# A minibinder against a Phd/YefM antitoxin from Gluconobacter

The surface covered by the binder runs from the target's amino terminus, across a small group of strands, and along a stretch of helices. Hydrophobic side chains line much of it, with acidic ones clustered near the middle. The target is a Phd/YefM family antitoxin of a type II toxin-antitoxin system from Gluconobacter, and the binder is a 68-residue design built around two helices.

Target sequence: MQILTYSDARARLKELMERVSEEHQEVVITRKNGKPVLMVSLEDWNALQETARLLAVPENVESLAQSIMQLEADMKPVREGRGT

Starting binder sequence: RRERLRRELRSHLRQLERAPEAERRLARRLRRAGVAPDDTEEIAQFSFSLDIARILRRIRRVIAALLA

Predicted starting complex, target first:
């Protein structure tokens, strides 16, 4: 996450929008007399919604955890065999 | 191809484990930038949720590729 003042963001708005969308790097824009504003890409916004749906169902979390555990077990044999 | 995907998964899992530390570092940076305490907390929590969402999306893509 980058932290910019309003003046900095205004001066480089096009470049900032390109970085946010292409580099997946959200920005906080600070203001003297107001709340900070967040700038996020549409892709990252959709990732938040996707994740919220995934995590709201305990069975999805359990299934994901089991997949990771099984794949890590496979990786351990591969790593142990790298030189031997 | 399969070995590269396994390395990517391990990297993403490390990033997931480090997400709470990254949130704490961000909170310190926000306070140094003069962001109010309540706003600092809200922004840091949002960034944590966004980090989790990005990492989980990558993990799920790697798992799908390994099972394809």
């Amino acid at each position: 996450m980058q932290i910019l003042t309003y003046s900095d963001a205004r001066a480089r708005l096009k470049e900032l929008m390109e970085r946010v969308s292409e580099e997946h790097q959200e920005v906080v824009i600070t203001r003297k007399n107001g709340k900070p504003v967040l700038m996020v890409s549409l892709e990252d916004w959709n990732a938040l919604q996707e994740t919220a749906r995934l995590l709201a169902v305990p069975e999805n979390v359990e299934s994901l955890a089991q997949s990771i555990m099984q794949l890590e077990a496979d990786m351990k044999p591969v790593r142990e065999g790298r030189g031997t | 191809r399969r070995e590269r995907l396994r390395r990517e998964l391990r990297s993403h899992l490390r990033q997931l484990e480090r997400a709470p530390e990254a949130e704490r570092r961000l909170a310190r940076r926000l306070r140094r930038a003069g962001v109010a305490p309540d706003d600092t907390e809200e922004i840091a929590q949002f960034s944590f949720s966004l980090d989790i969402a990005r990492i989980l999306r990558r993990i799920r893509r790697v798992i799908a590729a390994l099972l394809a």

Every structure and outcome here comes from computer prediction, and none from a laboratory measurement.

## The helical face

Trial 1 introduces Leu9Phe + Asp39Glu, and the expected binding is about the same. In the binder's first helix, Leu9 rests on target Leu71, whereas phenylalanine also reaches Ile68, Glu72 and Met75. In its second helix, Glu39 lies against target Pro36 just as the aspartate did. Binder Leu13 and Leu56 lose their contacts with target Ile68 and Leu55, respectively, which may offset the ring's wider reach. The starting design stays.

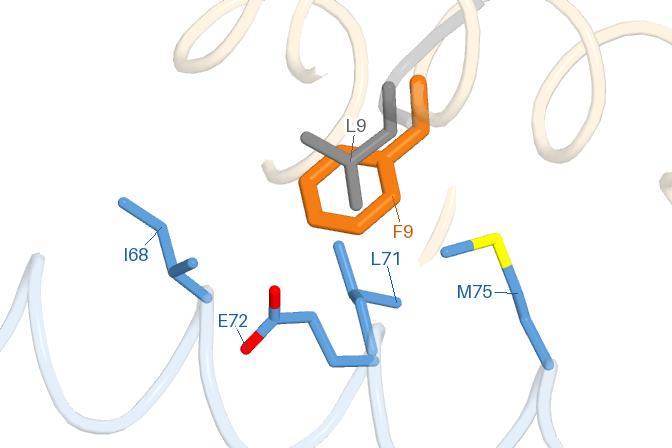
Leu9Phe beside target Ile68, Leu71, Glu72 and Met75, with the old side chain in gray, the new one in orange and the target's residues in blue. These views use one predicted model apiece and draw its polar contacts as dashes; the discussion ignores those that don't recur across predictions.

With Val35Leu + Ala53Leu, trial 2 is expected to give a weaker binder. Leu35, in the binder's loop, settles on target Thr30, which valine only grazed. Binder Ala53 fits against target Ala47, Leu48 and Thr51, but leucine shifts to Thr51 and Ala52. New contacts form elsewhere, while binder Leu30 and Ile43 lose target Val28 and Leu38. The added bulk may unseat the binder, though neither mutation can be singled out, and both are dropped.

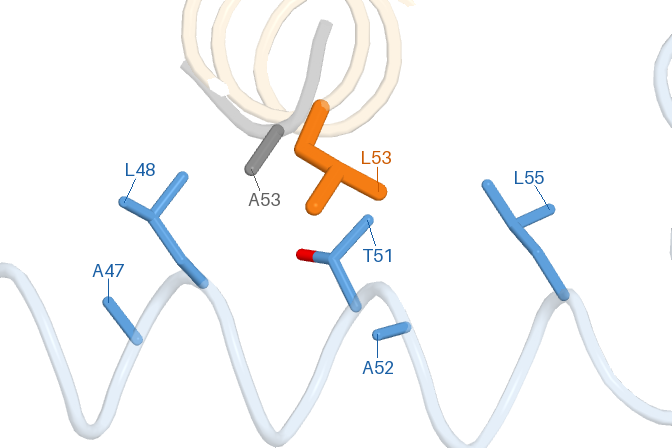
Ala53Leu with target Ala47, Leu48, Thr51, Ala52 and Leu55.

Trial 3, Ile63Val, leaves predicted binding essentially unchanged. Late in the binder's second helix, the shorter side chain gives up target Ser67 but holds Leu71, which binder Leu67 now touches too. The site seems to tolerate one carbon fewer, but with no gain the isoleucine stays.

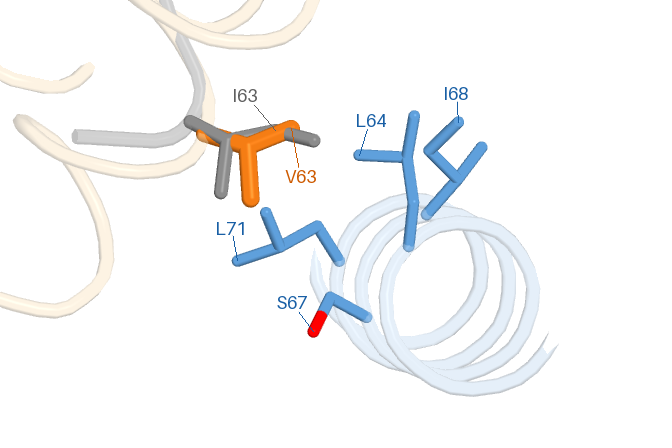
Ile63Val among target Leu64, Ser67, Ile68 and Leu71.

Arg6Phe, in trial 4, is expected to bind about as well as the starting design. Near the start of the binder's first helix, arginine lies against target Asp74 and Met75, while phenylalanine covers Leu71 and Met75. The ring suits these nonpolar partners, yet the exchange brings no evident advantage and is not kept.

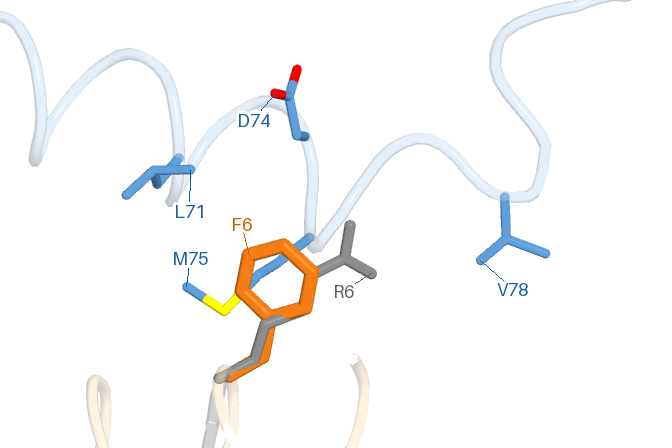
Arg6Phe near target Leu71, Asp74, Met75 and Val78.

## The target's amino terminus

Trial 5 makes Leu26Asn, and the result is expected to be a far stronger binder. This position in the binder's first helix touches target Met1 both before and after. Met1 also gains binder Leu30 as a partner and loses binder Ile43. A small polar side chain may suit a partly exposed site beside the chain terminus, or let Met1 settle differently, but the contacts hardly account for so large an effect. This becomes the best design so far.

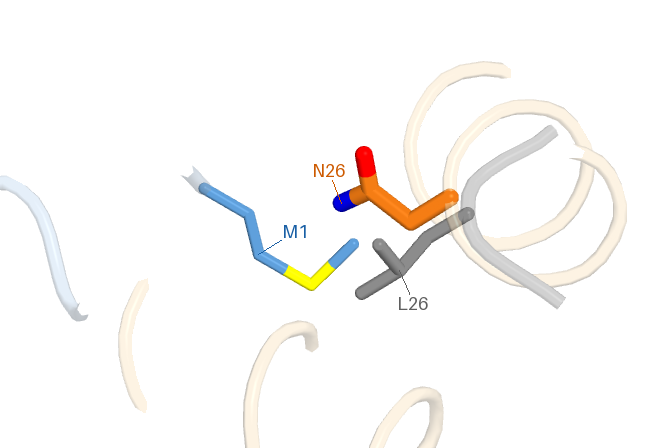
Leu26Asn beside target Met1.

A weaker binder is expected from Asn26Ile in trial 6. Isoleucine still touches target Met1, so the contacts do not explain the decline. Both leucine and isoleucine fare worse than asparagine, suggesting that a hydrophobic side chain is a poor match here despite the neighboring methionine. Asn26 is retained.

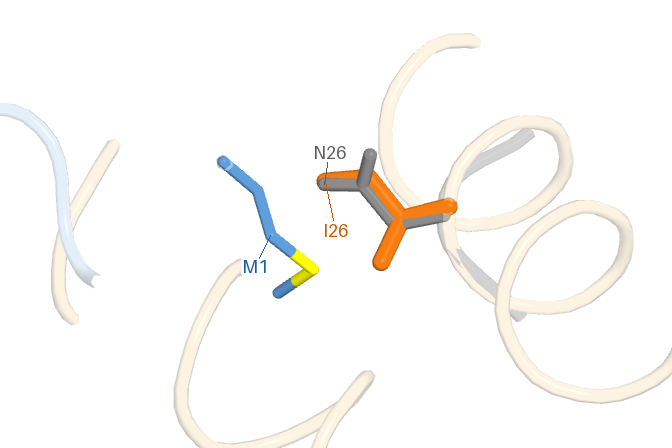
Asn26Ile beside target Met1.

In trial 7, Arg29Met makes no appreciable difference to expected binding. Arg29, in the binder's first helix, donates a hydrogen bond to the backbone of target Met1. Methionine cannot do this and only brushes Met1 and Ile3. The bond appears dispensable, perhaps because water can replace it at an exposed edge. The mutation is not adopted here.

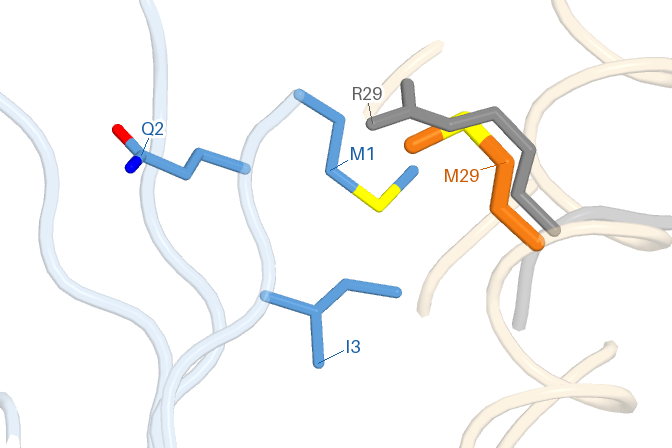
Arg29Met near target Met1, Gln2 and Ile3.

## The central patch and its flanks

Trial 8 tests Leu50Gln, which is expected to weaken binding. From the middle of the binder's second helix, leucine packs against target Glu26, Asp44 and Leu48. Glutamine makes only glancing contact with Val40, Asp44, Trp45 and Leu48, and binder Ala53 loses target Ala47. Despite the nearby acids, the site seems to need a snug nonpolar side chain, so leucine stays.

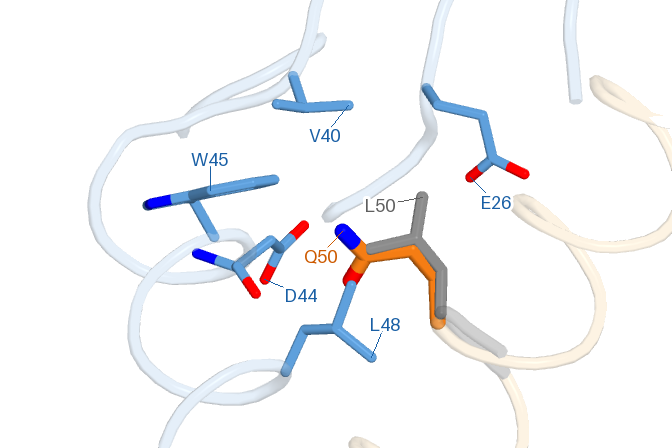
Leu50Gln among target Glu26, Val40, Asp44, Trp45 and Leu48.

Arg6Phe + Ile59Val, in trial 9, is expected to be neither stronger nor weaker than the best design so far. Phe6 again reaches target Leu71 as well as Met75, while binder Arg10 loses Met75. In the binder's second helix, Val59 preserves the isoleucine's contact with target Ile68. The hydrophobic coverage seems rearranged more than improved, and neither mutation is kept.

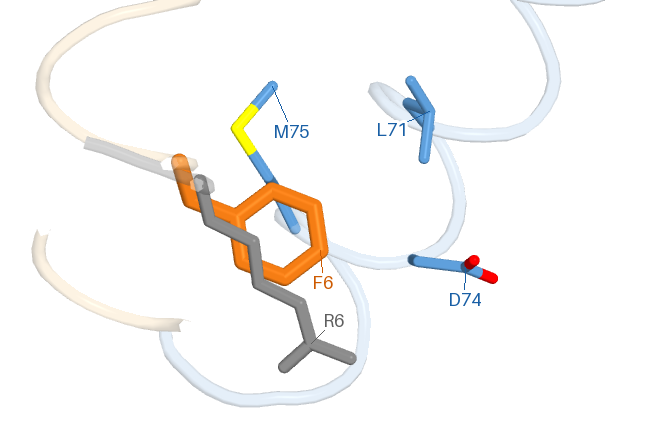
Arg6Phe with target Leu71, Asp74 and Met75.

Trial 10 takes Leu9Phe alone, and predicted binding holds level. The ring adds target Ile68 and Met75 to the leucine's contact with Leu71, this time with no losses elsewhere. Touching more of this helix evidently does not ensure a better design, and Leu9 remains.

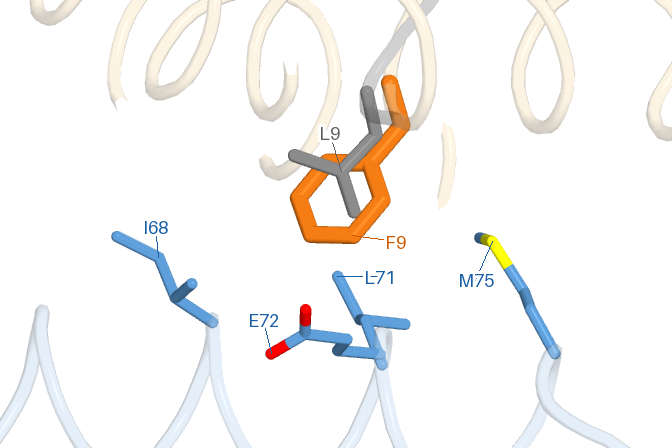
Leu9Phe against target Ile68, Leu71, Glu72 and Met75.

The design in trial 11, Asn26Trp + Leu56Thr, is expected to be a weaker binder. Tryptophan, for all its size, finds no partner beyond target Met1. In the binder's second helix, Thr56 rests on target Thr51, where leucine only skimmed Thr51 and Leu64. The decline fits the earlier preference for asparagine over hydrophobic residues at binder position 26, but threonine, a poorer helix former than leucine, could contribute. Both are discarded.

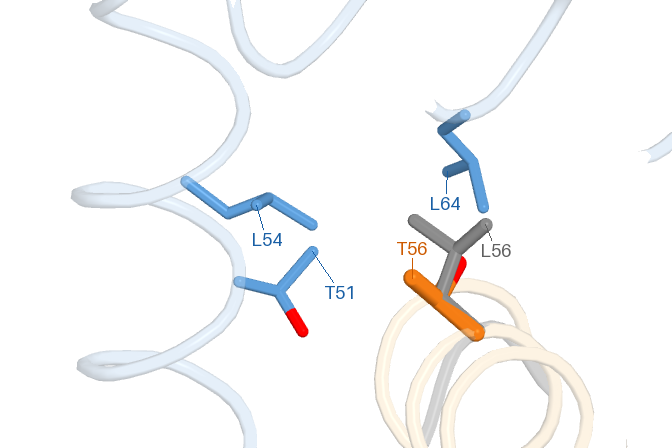
Leu56Thr near target Thr51, Leu54 and Leu64.

## The strands, the acidic rim and the helices

Trial 12 brings Leu30Glu, and a far weaker binder is expected. Leu30, in the binder's first helix, covers target Met1, Ile3 and Val28. Glutamate keeps Met1 and Ile3 but loses Val28, and binder Arg29 no longer bonds to the backbone of target Met1. Placing a carboxylate against this nonpolar patch probably costs both packing and hydration. Leucine is retained.

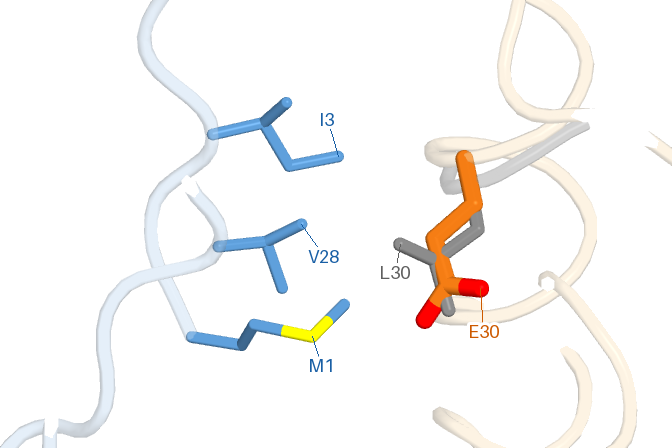
Leu30Glu facing target Met1, Ile3 and Val28.

Leu50His + Ile63Tyr, in trial 13, is expected to bind much more weakly. His50 forms hydrogen bonds with target Glu26 and Asp44 but abandons Leu48, and binder Arg54 loses its salt bridge to target Glu26. Tyr63 keeps target Leu71 and loses Ser67. The mutations cannot be separated, although the pattern agrees with Leu50Gln: polar groups seem a poor substitute for leucine's packing. Neither goes forward.

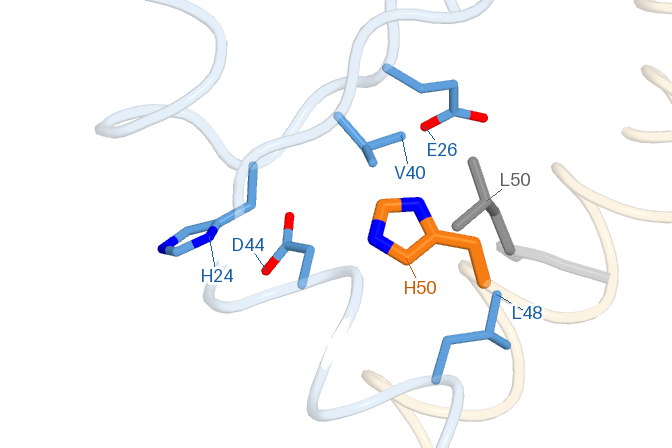
Leu50His among target His24, Glu26, Val40, Asp44 and Leu48.

For Leu13Ile + Glu42Ala in trial 14, the expected binding strength is about unchanged. Leu13, in the binder's first helix, packs against target Ile68 and Glu72, which isoleucine only grazes. Position 42, in the second helix, has no lasting target contact with either side chain. Close packing at binder position 13 appears to matter little, and the pair is set aside.

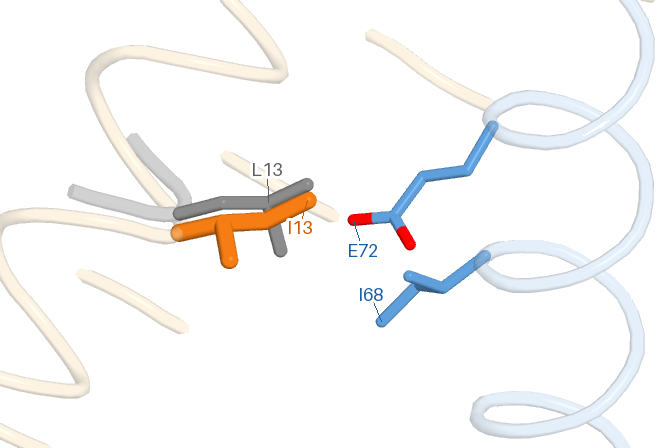
Leu13Ile near target Ile68 and Glu72.

Trial 15 combines Arg60Gln + Leu66Phe and is expected to yield a comparable binder. Both lie in the binder's second helix. Gln60 forfeits the arginine's salt bridge with target Glu50 and its close fit to Leu54, while Phe66 keeps the leucine's contact with target Leu71. Binder Arg57 and Arg61 gain a backbone hydrogen bond and a salt bridge, respectively, with target Glu43, possibly compensating. The best design so far stands.

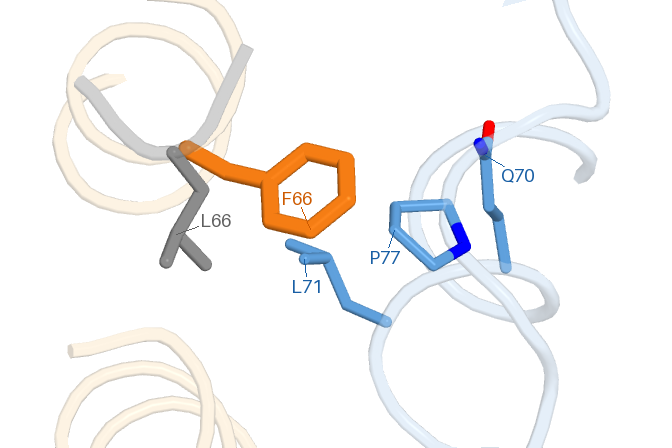
Leu66Phe near target Gln70, Leu71 and Pro77.

With Ala19Tyr + Leu30Val, trial 16 is expected to produce a much weaker binder. Position 19, in the binder's first helix, has no steady target contact before or after. Val30 touches target Met1 and Ile3 but falls short of Val28, the contact that glutamate also lost. This suggests that reach matters alongside hydrophobicity, though the tyrosine could be disturbing the binder's own fold. Both mutations are rejected.

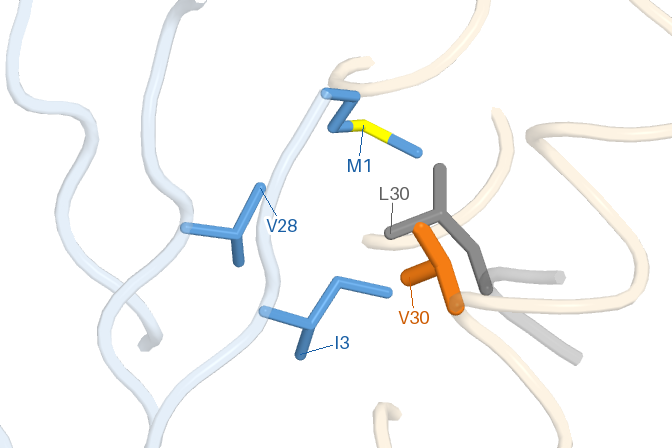
Leu30Val facing target Met1, Ile3 and Val28.

## The margins of the interface

Trial 17 pairs Arg1Ser + Arg29Met, and the design is expected to be a stronger binder. Neither arginine nor serine at the binder's first position makes a steady target contact. Met29 again trades the hydrogen bond to target Met1 for light contact with Met1 and Ile3. Since Arg29Met alone was neutral, the gain points to Arg1Ser or to the combination. The contacts offer no explanation, though lowering the positive charge of this arginine-rich binder may help. Both mutations enter the best design so far.

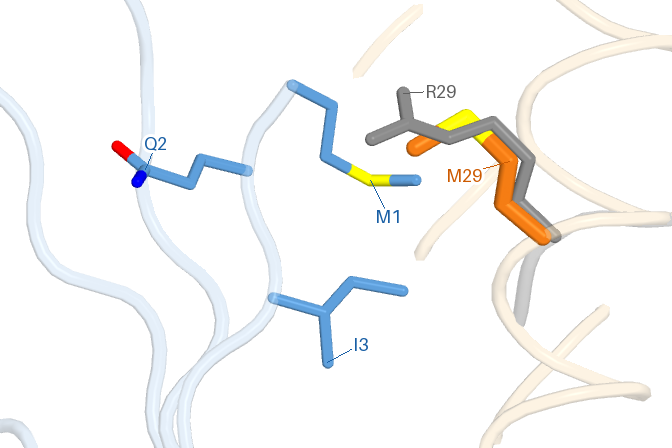
Arg29Met beside target Met1, Gln2 and Ile3.

Arg25Glu + Asp51Asn, in trial 18, leaves expected binding where it was. Position 25, in the binder's first helix, stays clear of the target. In the second helix, Asp51 sits near the like-charged target Glu26, and asparagine removes that pairing without forming a new contact. Any repulsion seems mild, unless the other mutation masks its relief, and neither is kept.

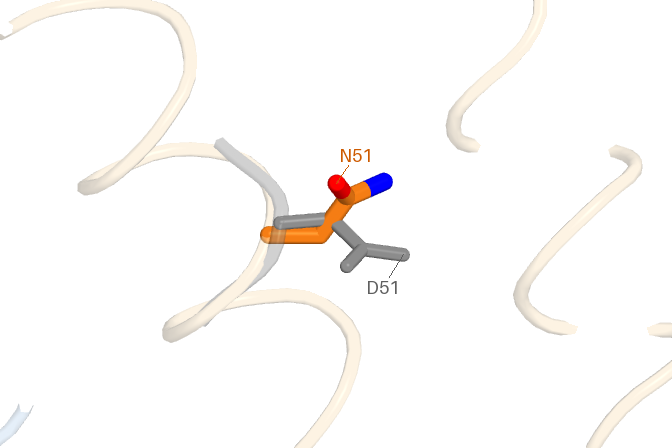
Asp51Asn, with no target residue close enough to be drawn.

In trial 19, Arg6Met + Ser47Asn is expected to give a weaker binder. Met6 adds target Leu71 to the arginine's contact with Met75. In the binder's second helix, Asn47 keeps the serine's hydrogen bond to target Glu26 and also presses against that residue, while binder Leu13 loses target Glu72. Because position 6 tolerated phenylalanine, crowding by Asn47 is a plausible cause, but it is not tested alone. The pair is dropped.

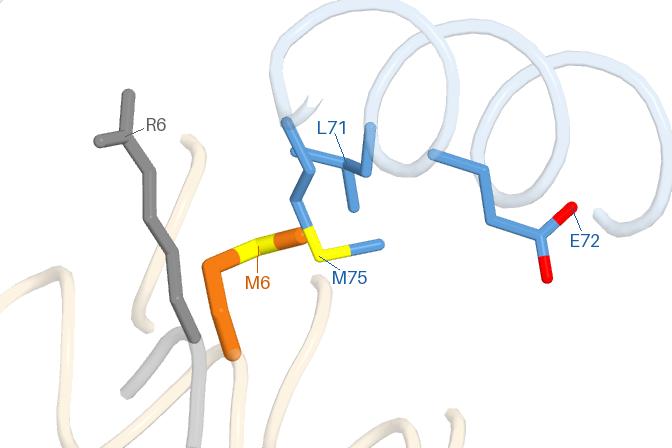
Arg6Met near target Leu71, Glu72 and Met75.

## What the target wants from a binder

The best design overall is that of trial 17, carrying Arg1Ser + Leu26Asn + Arg29Met. Its interface is predicted with confidence, and it is expected to be a far stronger binder than the starting design.

Final binder sequence: SRERLRRELRSHLRQLERAPEAERRNARMLRRAGVAPDDTEEIAQFSFSLDIARILRRIRRVIAALLA

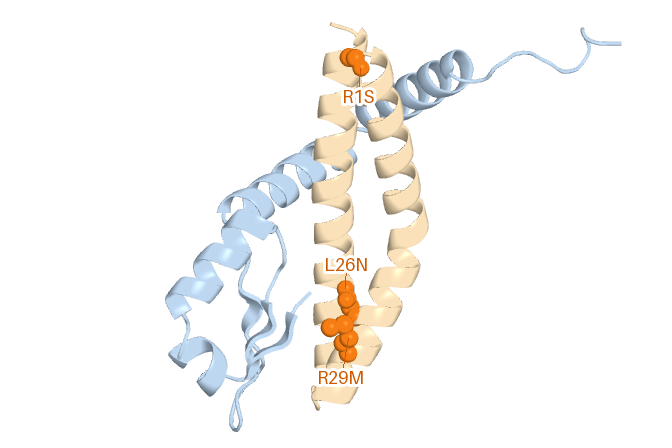
The whole final complex, with the target in pale blue, the binder in pale orange and the side chains that differ from the start as orange spheres.

The predictions favor leucine at two binder positions: 30, spanning target Met1, Ile3 and Val28, and 50, reaching target Leu48 beside the acidic residues. Next to target Met1, they favor a small polar asparagine at binder position 26 over hydrophobic side chains. Serine at position 1 together with methionine at 29 adds a further predicted gain.

Around these sites, binder Ile43 and Phe46 cover target Leu38 and its neighbors. Binder Ser47 and Arg54 engage target Glu26, and binder Arg57 and Arg60 pair with target Glu50, although the Arg60 bridge appears replaceable. The target helix bearing Ile68, Leu71 and Met75 accepts varied nonpolar side chains from binder positions 6, 9, 13, 59, 63 and 66, with no predicted reward for larger ones.

The predictions argue against a charge at binder position 30, polar groups at 50 and hydrophobic bulk at 26. More tentatively, since the evidence comes from paired mutations, they also disfavor shortening binder Leu30 or enlarging binder Val35, Ser47 and Ala53.